# Designing a minibinder against a putative pterin-4-alpha-carbinolamine dehydratase

The target is a putative pterin-4-alpha-carbinolamine dehydratase from Micrococcales.

Target sequence: MTAFTGQELTDTLNDKGLTDWKPQGDAIGTRLLTGDFATGLDLVNKIGAAAEEAGHHPDITLTFPHVDIQLTSHDTGAVTERDLDLAGTISKLAASAGVKADPNAD

Starting binder: MKEELYVYKDGDLTIEVYADFDKGLLIVFVKYDGDEDGSPFKIRLELPPPPEDEEELRKQVEEILEELRKAPLFKLLFEKARRRRRG

Predicted complex (target, then binder):
Amino acid sequence: MTAFTGQELTDTLNDKGLTDWKPQGDAIGTRLLTGDFATGLDLVNKIGAAAEEAGHHPDITLTFPHVDIQLTSHDTGAVTERDLDLAGTISKLAASAGVKADPNAD
Amino acid sequence: MKEELYVYKDGDLTIEVYADFDKGLLIVFVKYDGDEDGSPFKIRLELPPPPEDEEELRKQVEEILEELRKAPLFKLLFEKARRRRRG
């Protein structure tokens, strides 16, 4: 299992088209601009289902007006392909819900 | 200052509700760590500031817990915790 850190992680995110995610320490993160709590909760339910199916889980913070997602592999302490695969799935779920992602939004 | 308002622990599932008065938030924290691959599921809800009235606060906590029990993801986590506890 390959661990991605530093510049390699940044390069890999770009190569995989995961531009809505950015490195956050030993993790990657994004902010889903859901606009209201109900939209966020519905999206969290869908993300949770995908995570259960993948056998890999994010850290989720649900607020108004956004949902923050952070992914890392706790067994390695770094970002792995499992994190990158699930990040792609989460991005697609957000897009399907009409929700923009901006890892730099305040 | 944090004030614990509710704790539920059943095997690998923990649900905590607390008021964080320094941040002005009502926090719901859900953690499930029963999966064998060491990939814990952590969900944190940051909700509007808690009301000062204790009865109104208690009602709000109960409403939150009722909505959690209805949500598909949390229903799944409750079921997983129950299954693991039994064997």

All structures and effects on binding described here are computed predictions, not measurements.

## K80T

K80T gives a weaker predicted binder than the starting design. Binder K80, on helix 2, forms a salt bridge with target E52. Threonine, short and uncharged, makes no lasting contact, and binder P72 also loses target N45. The charge pair probably helps secure this helix.

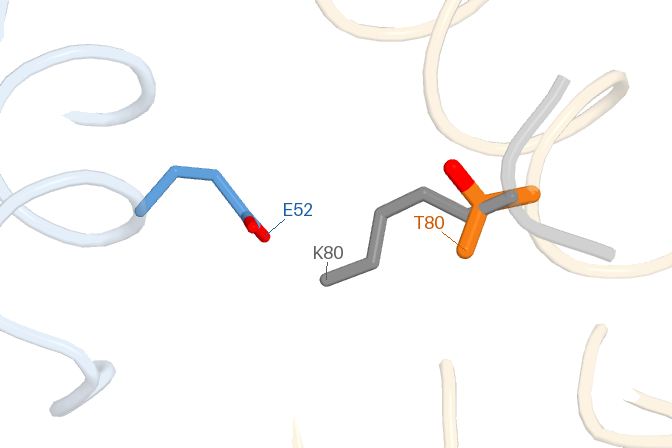
K80T beside target E52, with the old side chain gray, the new one orange and target residues blue. Throughout, dashed lines are the polar contacts of just the one model drawn; some don't hold up in repeat predictions, and the text doesn't count them.

## I43L/R44Y/L73M

The binding prediction for I43L/R44Y/L73M is a loss. In the current lead, still the starting design, I43 and R44 on strand 4 lie against target I60 and T61, while L73 on helix 2 meets target N45 and G48. The variant cannot be placed reliably, so the cause remains unclear.

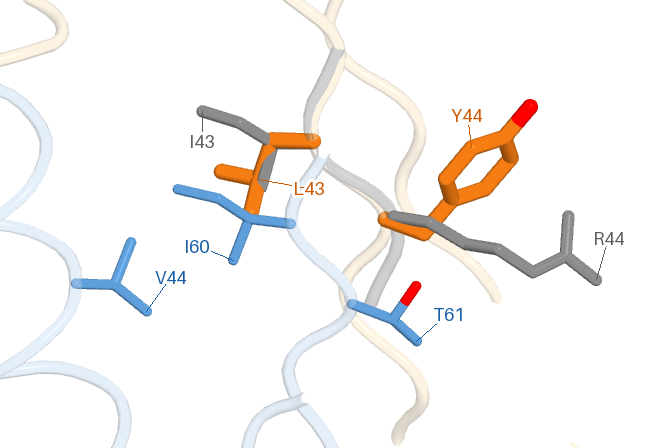
R44Y and I43L with target V44, I60 and T61.

## G38W/F41Y/L45M

Introduced into the current lead, G38W/F41Y/L45M impairs predicted binding. Binder F41, on strand 4, nestles against target G48, H57 and I60; tyrosine keeps only H57. M45 preserves the contact with target L62, and W38, in a loop, finds no steady partner. Reduced packing at position 41 is a plausible cause.

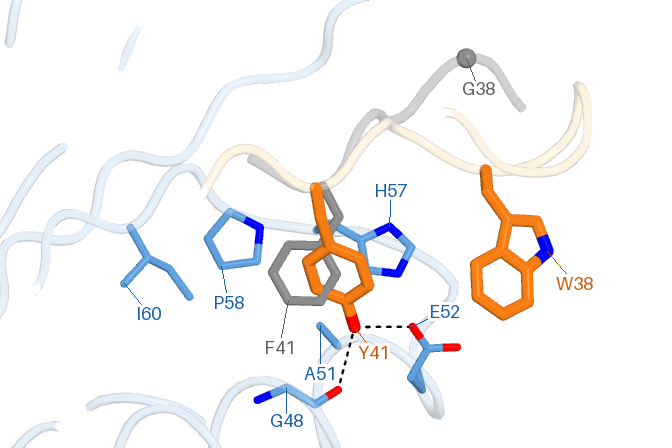
F41Y and G38W with target G48, A51, E52, H57, P58 and I60.

## G38L/F41N/L45I

G38L/F41N/L45I leaves predicted binding about the same and is not kept. Binder N41 gives up target G48 and I60 but hydrogen-bonds to target E52 and H57. L38 makes a backbone hydrogen bond with target H74 and touches target D75 and R82, while I45, on strand 4, adds target F37. These gains may offset the missing ring.

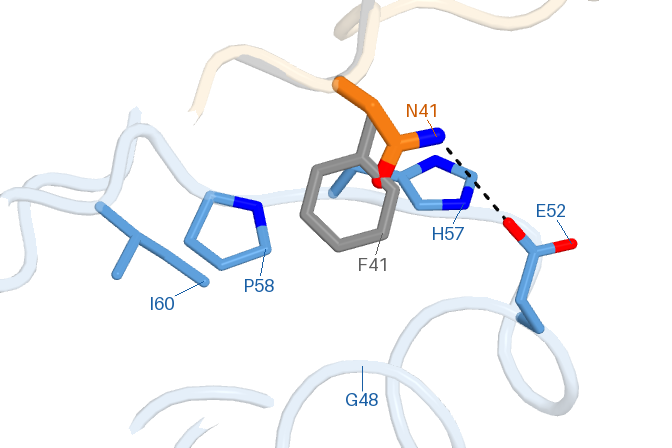
F41N with target G48, E52, H57, P58 and I60.

## I43M/E46L

For I43M/E46L, the computed result is a loss of binding. Both strand positions keep their partners: M43 touches target I60, and L46 retains target T61, L62 and T63. Despite new hydrogen bonds to the target strand, binder F41 loses target G48 and binder P72 loses target N45, suggesting a less favorable fit against the target helix.

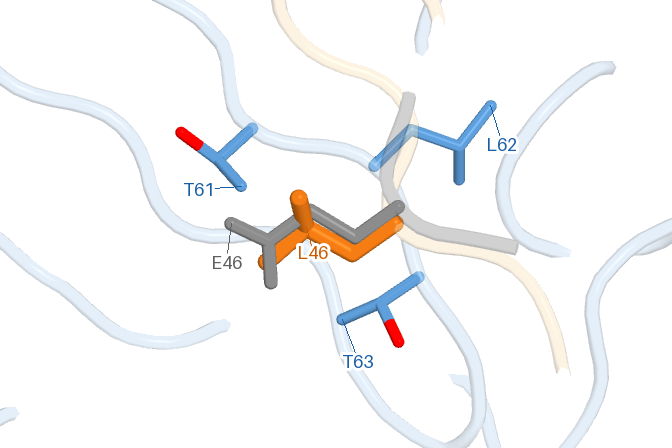
E46L with target T61, L62 and T63.

## G38T/A71R/L73N

Placed in the current lead, G38T/A71R/L73N sharply weakens predicted binding. No dependable binding arrangement emerges. Binder A71, in a loop, originally grazes target N45, and L73 rests against target N45 and G48. A bulky arginine and a polar asparagine may suit this close approach poorly, though no substitution is tested alone.

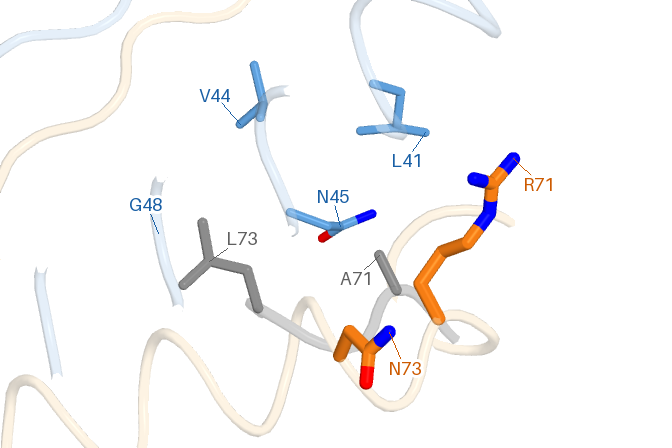
L73N and A71R with target L41, V44, N45 and G48, the variant superimposed on the earlier design's pose.

## G38A

G38A makes no appreciable difference to predicted binding and is set aside. Where glycine has no steady contact, alanine just brushes target G55 and H57. Binder D35 and S39 gain contacts with target H57 and H74, respectively, apparently to little effect.

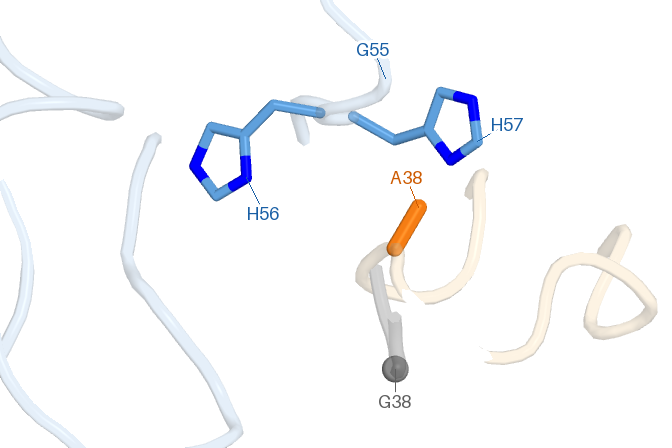
G38A with target G55, H56 and H57, the old binder superimposed on the new pose.

## K42A/L76W/K80A

The prediction for K42A/L76W/K80A is a loss of binding. On strand 4, A42 keeps the backbone pairing with target I60 but lacks lysine's packing against target D59. A80 forfeits the salt bridge to target E52. On helix 2, W76 extends beyond target E52 to G48 and H57, while binder F41 loses G48. Removing lysines near acidic target residues probably outweighs the added bulk.

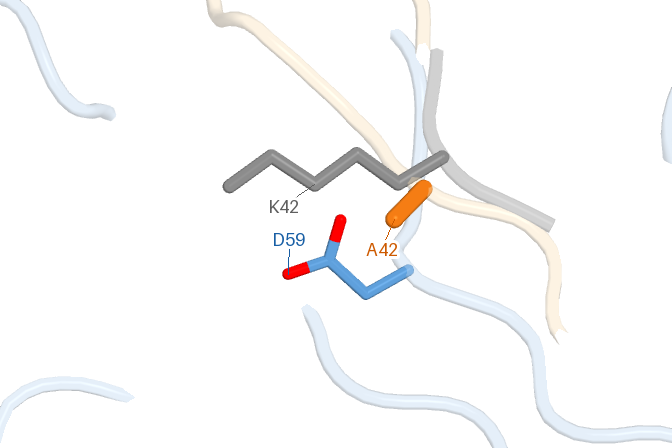
K42A beside target D59.

## K42R/L45I

Swapped into the current lead, K42R/L45I improves predicted binding, and both substitutions carry forward. R42 keeps a positive charge against target D59 and the backbone pairing with target I60. I45 again reaches target F37 as well as L62, and binder F41 gains target P58. Isoleucine's branched side chain suits strands and may fit this hydrophobic patch better, but its contribution is not isolated.

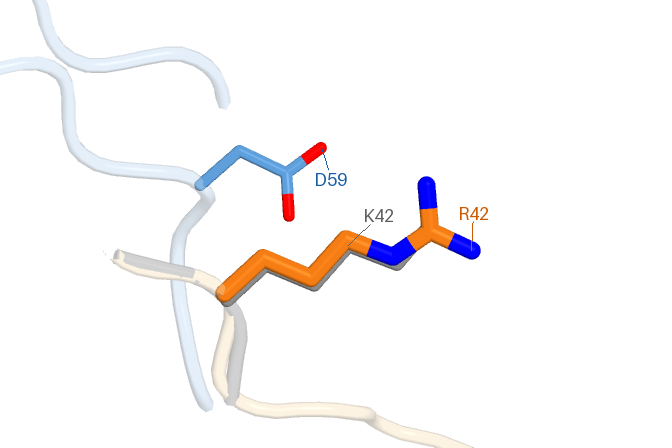
K42R beside target D59.

## K9R/F41W/A71S

K9R/F41W/A71S yields a better predicted binder and becomes the current lead. W41 retains phenylalanine's contacts with target G48, H57, P58 and I60, adds target A51, and hydrogen-bonds to target E52 and H57. Its indole offers both a broad nonpolar face and a polar NH. S71 turns a glancing contact with target N45 into a hydrogen bond. R9, on strand 1, has no steady target contact, so positions 41 and 71 are the likelier contributors.

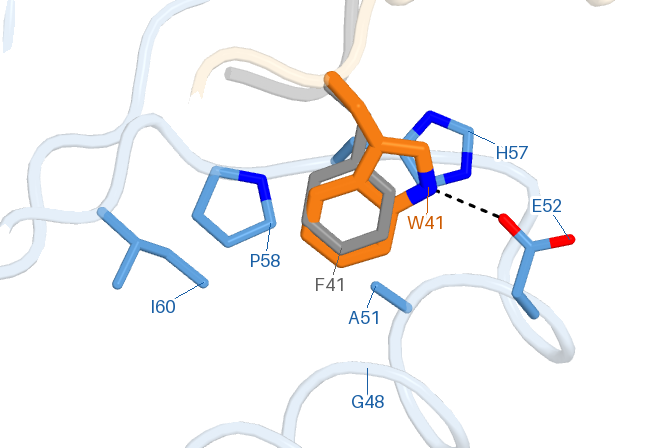
F41W with target G48, A51, E52, H57, P58 and I60.

## R44H/L73K/L76F

The computed outcome for R44H/L73K/L76F is a large loss of binding. The substituted residues keep their target partners, and binder S71 and F74 gain target L41. However, binder W41 loses target P58 and I60, and binder P40 loses target H74. The combination may unseat the tryptophan.

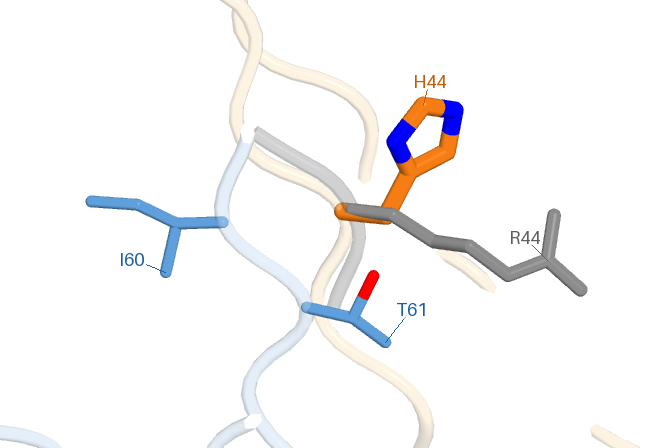
R44H with target I60 and T61.

## R42F/E46T/L73F

Added to the current lead, R42F/E46T/L73F reduces predicted binding. F42 still touches target D59 but offers no complementary charge. T46 trades packing against target T61 and T63 for a hydrogen bond to the latter. F73 extends to target E52, and binder S39 loses its hydrogen bonds with target H57. Any of these could contribute.

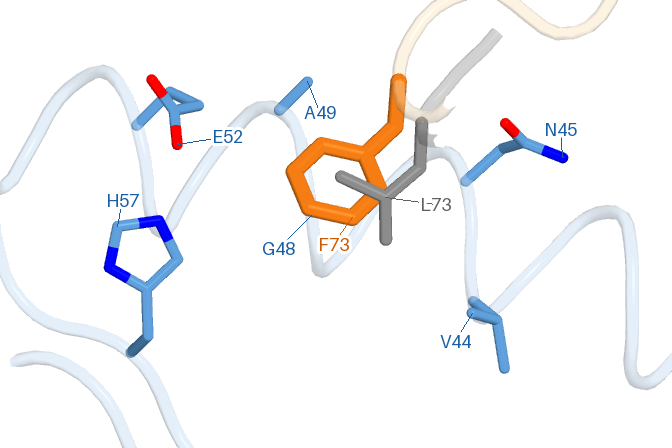
L73F with target V44, N45, G48, A49, E52 and H57.

## D37Y/W41Y/I45Y

D37Y/W41Y/I45Y produces a far weaker predicted binder. Y41 hydrogen-bonds to target G48, E52 and H57 but loses target A51, P58 and I60, so polar contacts alone seem insufficient here. Y45 keeps target F37 and L62, while Y37, in a loop, only skims target G55. Binder L73 also loses its backbone hydrogen bond to target N45.

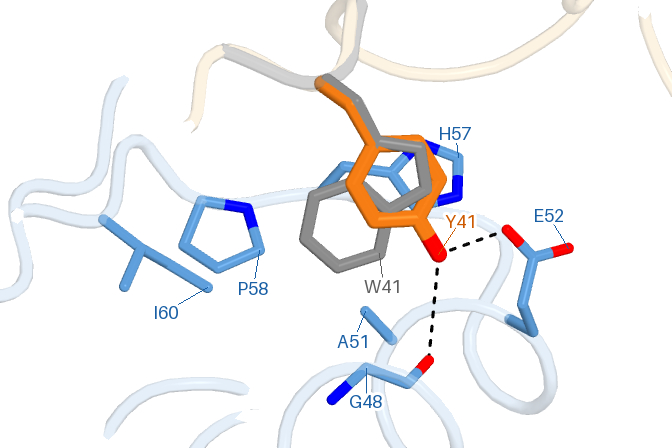
W41Y with target G48, A51, E52, H57, P58 and I60.

## E67M

The binding prediction for E67M is a gain, and it joins the current lead. Glutamate at this helix 1 position makes no steady target contact, whereas methionine lies against target F37 and L41. Binder P48 also gains target F64. The substitution acts alone, probably by extending the hydrophobic interface with a flexible, nonpolar side chain.

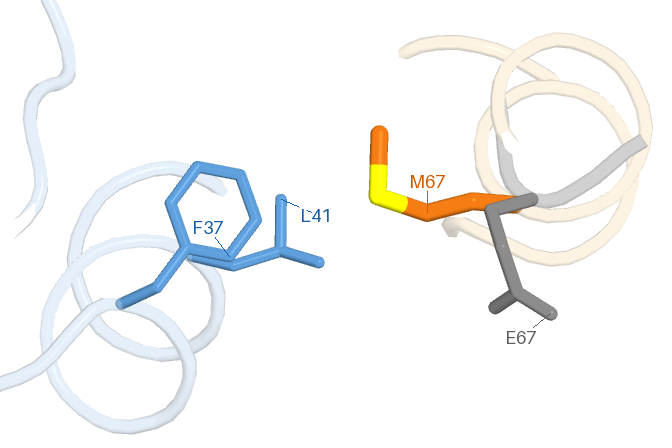
E67M with target F37 and L41.

## E4K/G11V/L68M

Built into the current lead, E4K/G11V/L68M lowers predicted binding. These positions, in strand 1, a loop and helix 1, have no steady target contact before or after. Binder S39 loses its hydrogen bond to target H56 and binder W41 loses target I60, but the contacts do not reveal why.

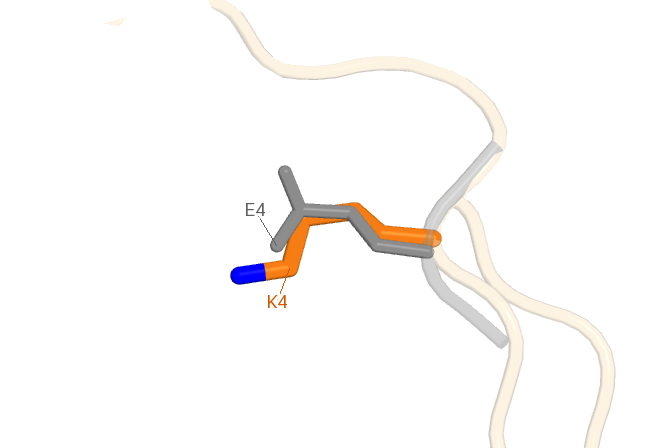
E4K, with no target residue close enough to be drawn.

## R42Q/S71T

R42Q/S71T gives a poorer predicted binder. Q42 hydrogen-bonds to target D59 but lacks arginine's charge. T71 touches target L41 instead of hydrogen-bonding to target N45, and binder W41 loses target P58 and I60. Even conservative substitutions can evidently disturb the modelled fit.

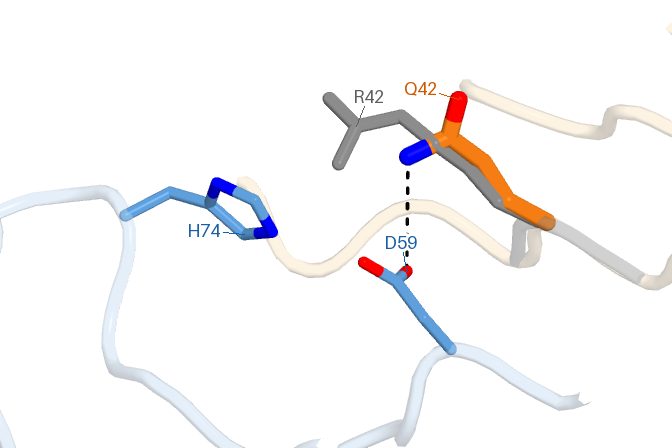
R42Q with target D59 and H74.

## W41I

For W41I, the prediction is a loss of binding. Isoleucine touches only target H57, giving up tryptophan's other packing and its hydrogen bonds to target E52 and H57. Binder S39 also loses target H56. Hydrophobicity alone appears inadequate without the indole's reach and polar group.

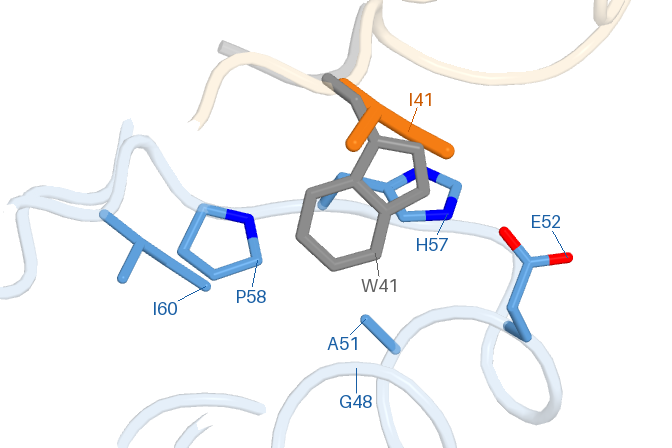
W41I with target G48, A51, E52, H57, P58 and I60.

## The final design

The best design carries K9R/F41W/K42R/L45I/E67M/A71S. It has a confidently modelled interface and is predicted to bind far better than the starting design.

Final binder: MKEELYVYRDGDLTIEVYADFDKGLLIVFVKYDGDEDGSPWRIRIELPPPPEDEEELRKQVEEILEMLRKSPLFKLLFEKARRRRRG

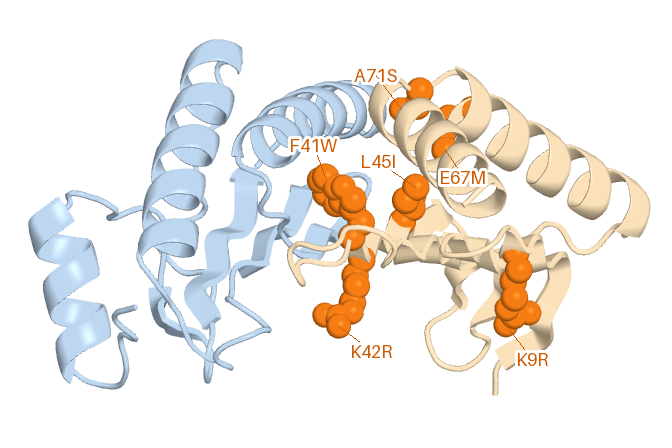
The final complex, with the target pale blue, the binder pale orange and side chains that differ from the start as orange spheres.

## What this target wants from a binder

The predictions favor a binder strand whose residues 42, 44 and 46 pair through their backbones with target I60 and L62. At binder position 41 they favor tryptophan, which spans target G48, A51, H57, P58 and I60 while hydrogen-bonding to target E52 and H57. Nonpolar side chains, binder I45, L47 and M67, cover the patch formed by target F37, L41 and L62.

Around this core, the favored designs keep positive charges at binder positions 42 and 80, facing target D59 and E52. A small serine at binder position 71 hydrogen-bonds to target N45, and leucines at 73 and 76 rest against the same target helix.

The predictions argue against isoleucine at binder position 41 and against removing the charge at 80. Tyrosine at 41, neutral residues at 42 and replacements for L73 also appear only in designs predicted to bind worse, though always alongside other substitutions. New contacts deserve caution when they come at the expense of the packing around binder position 41.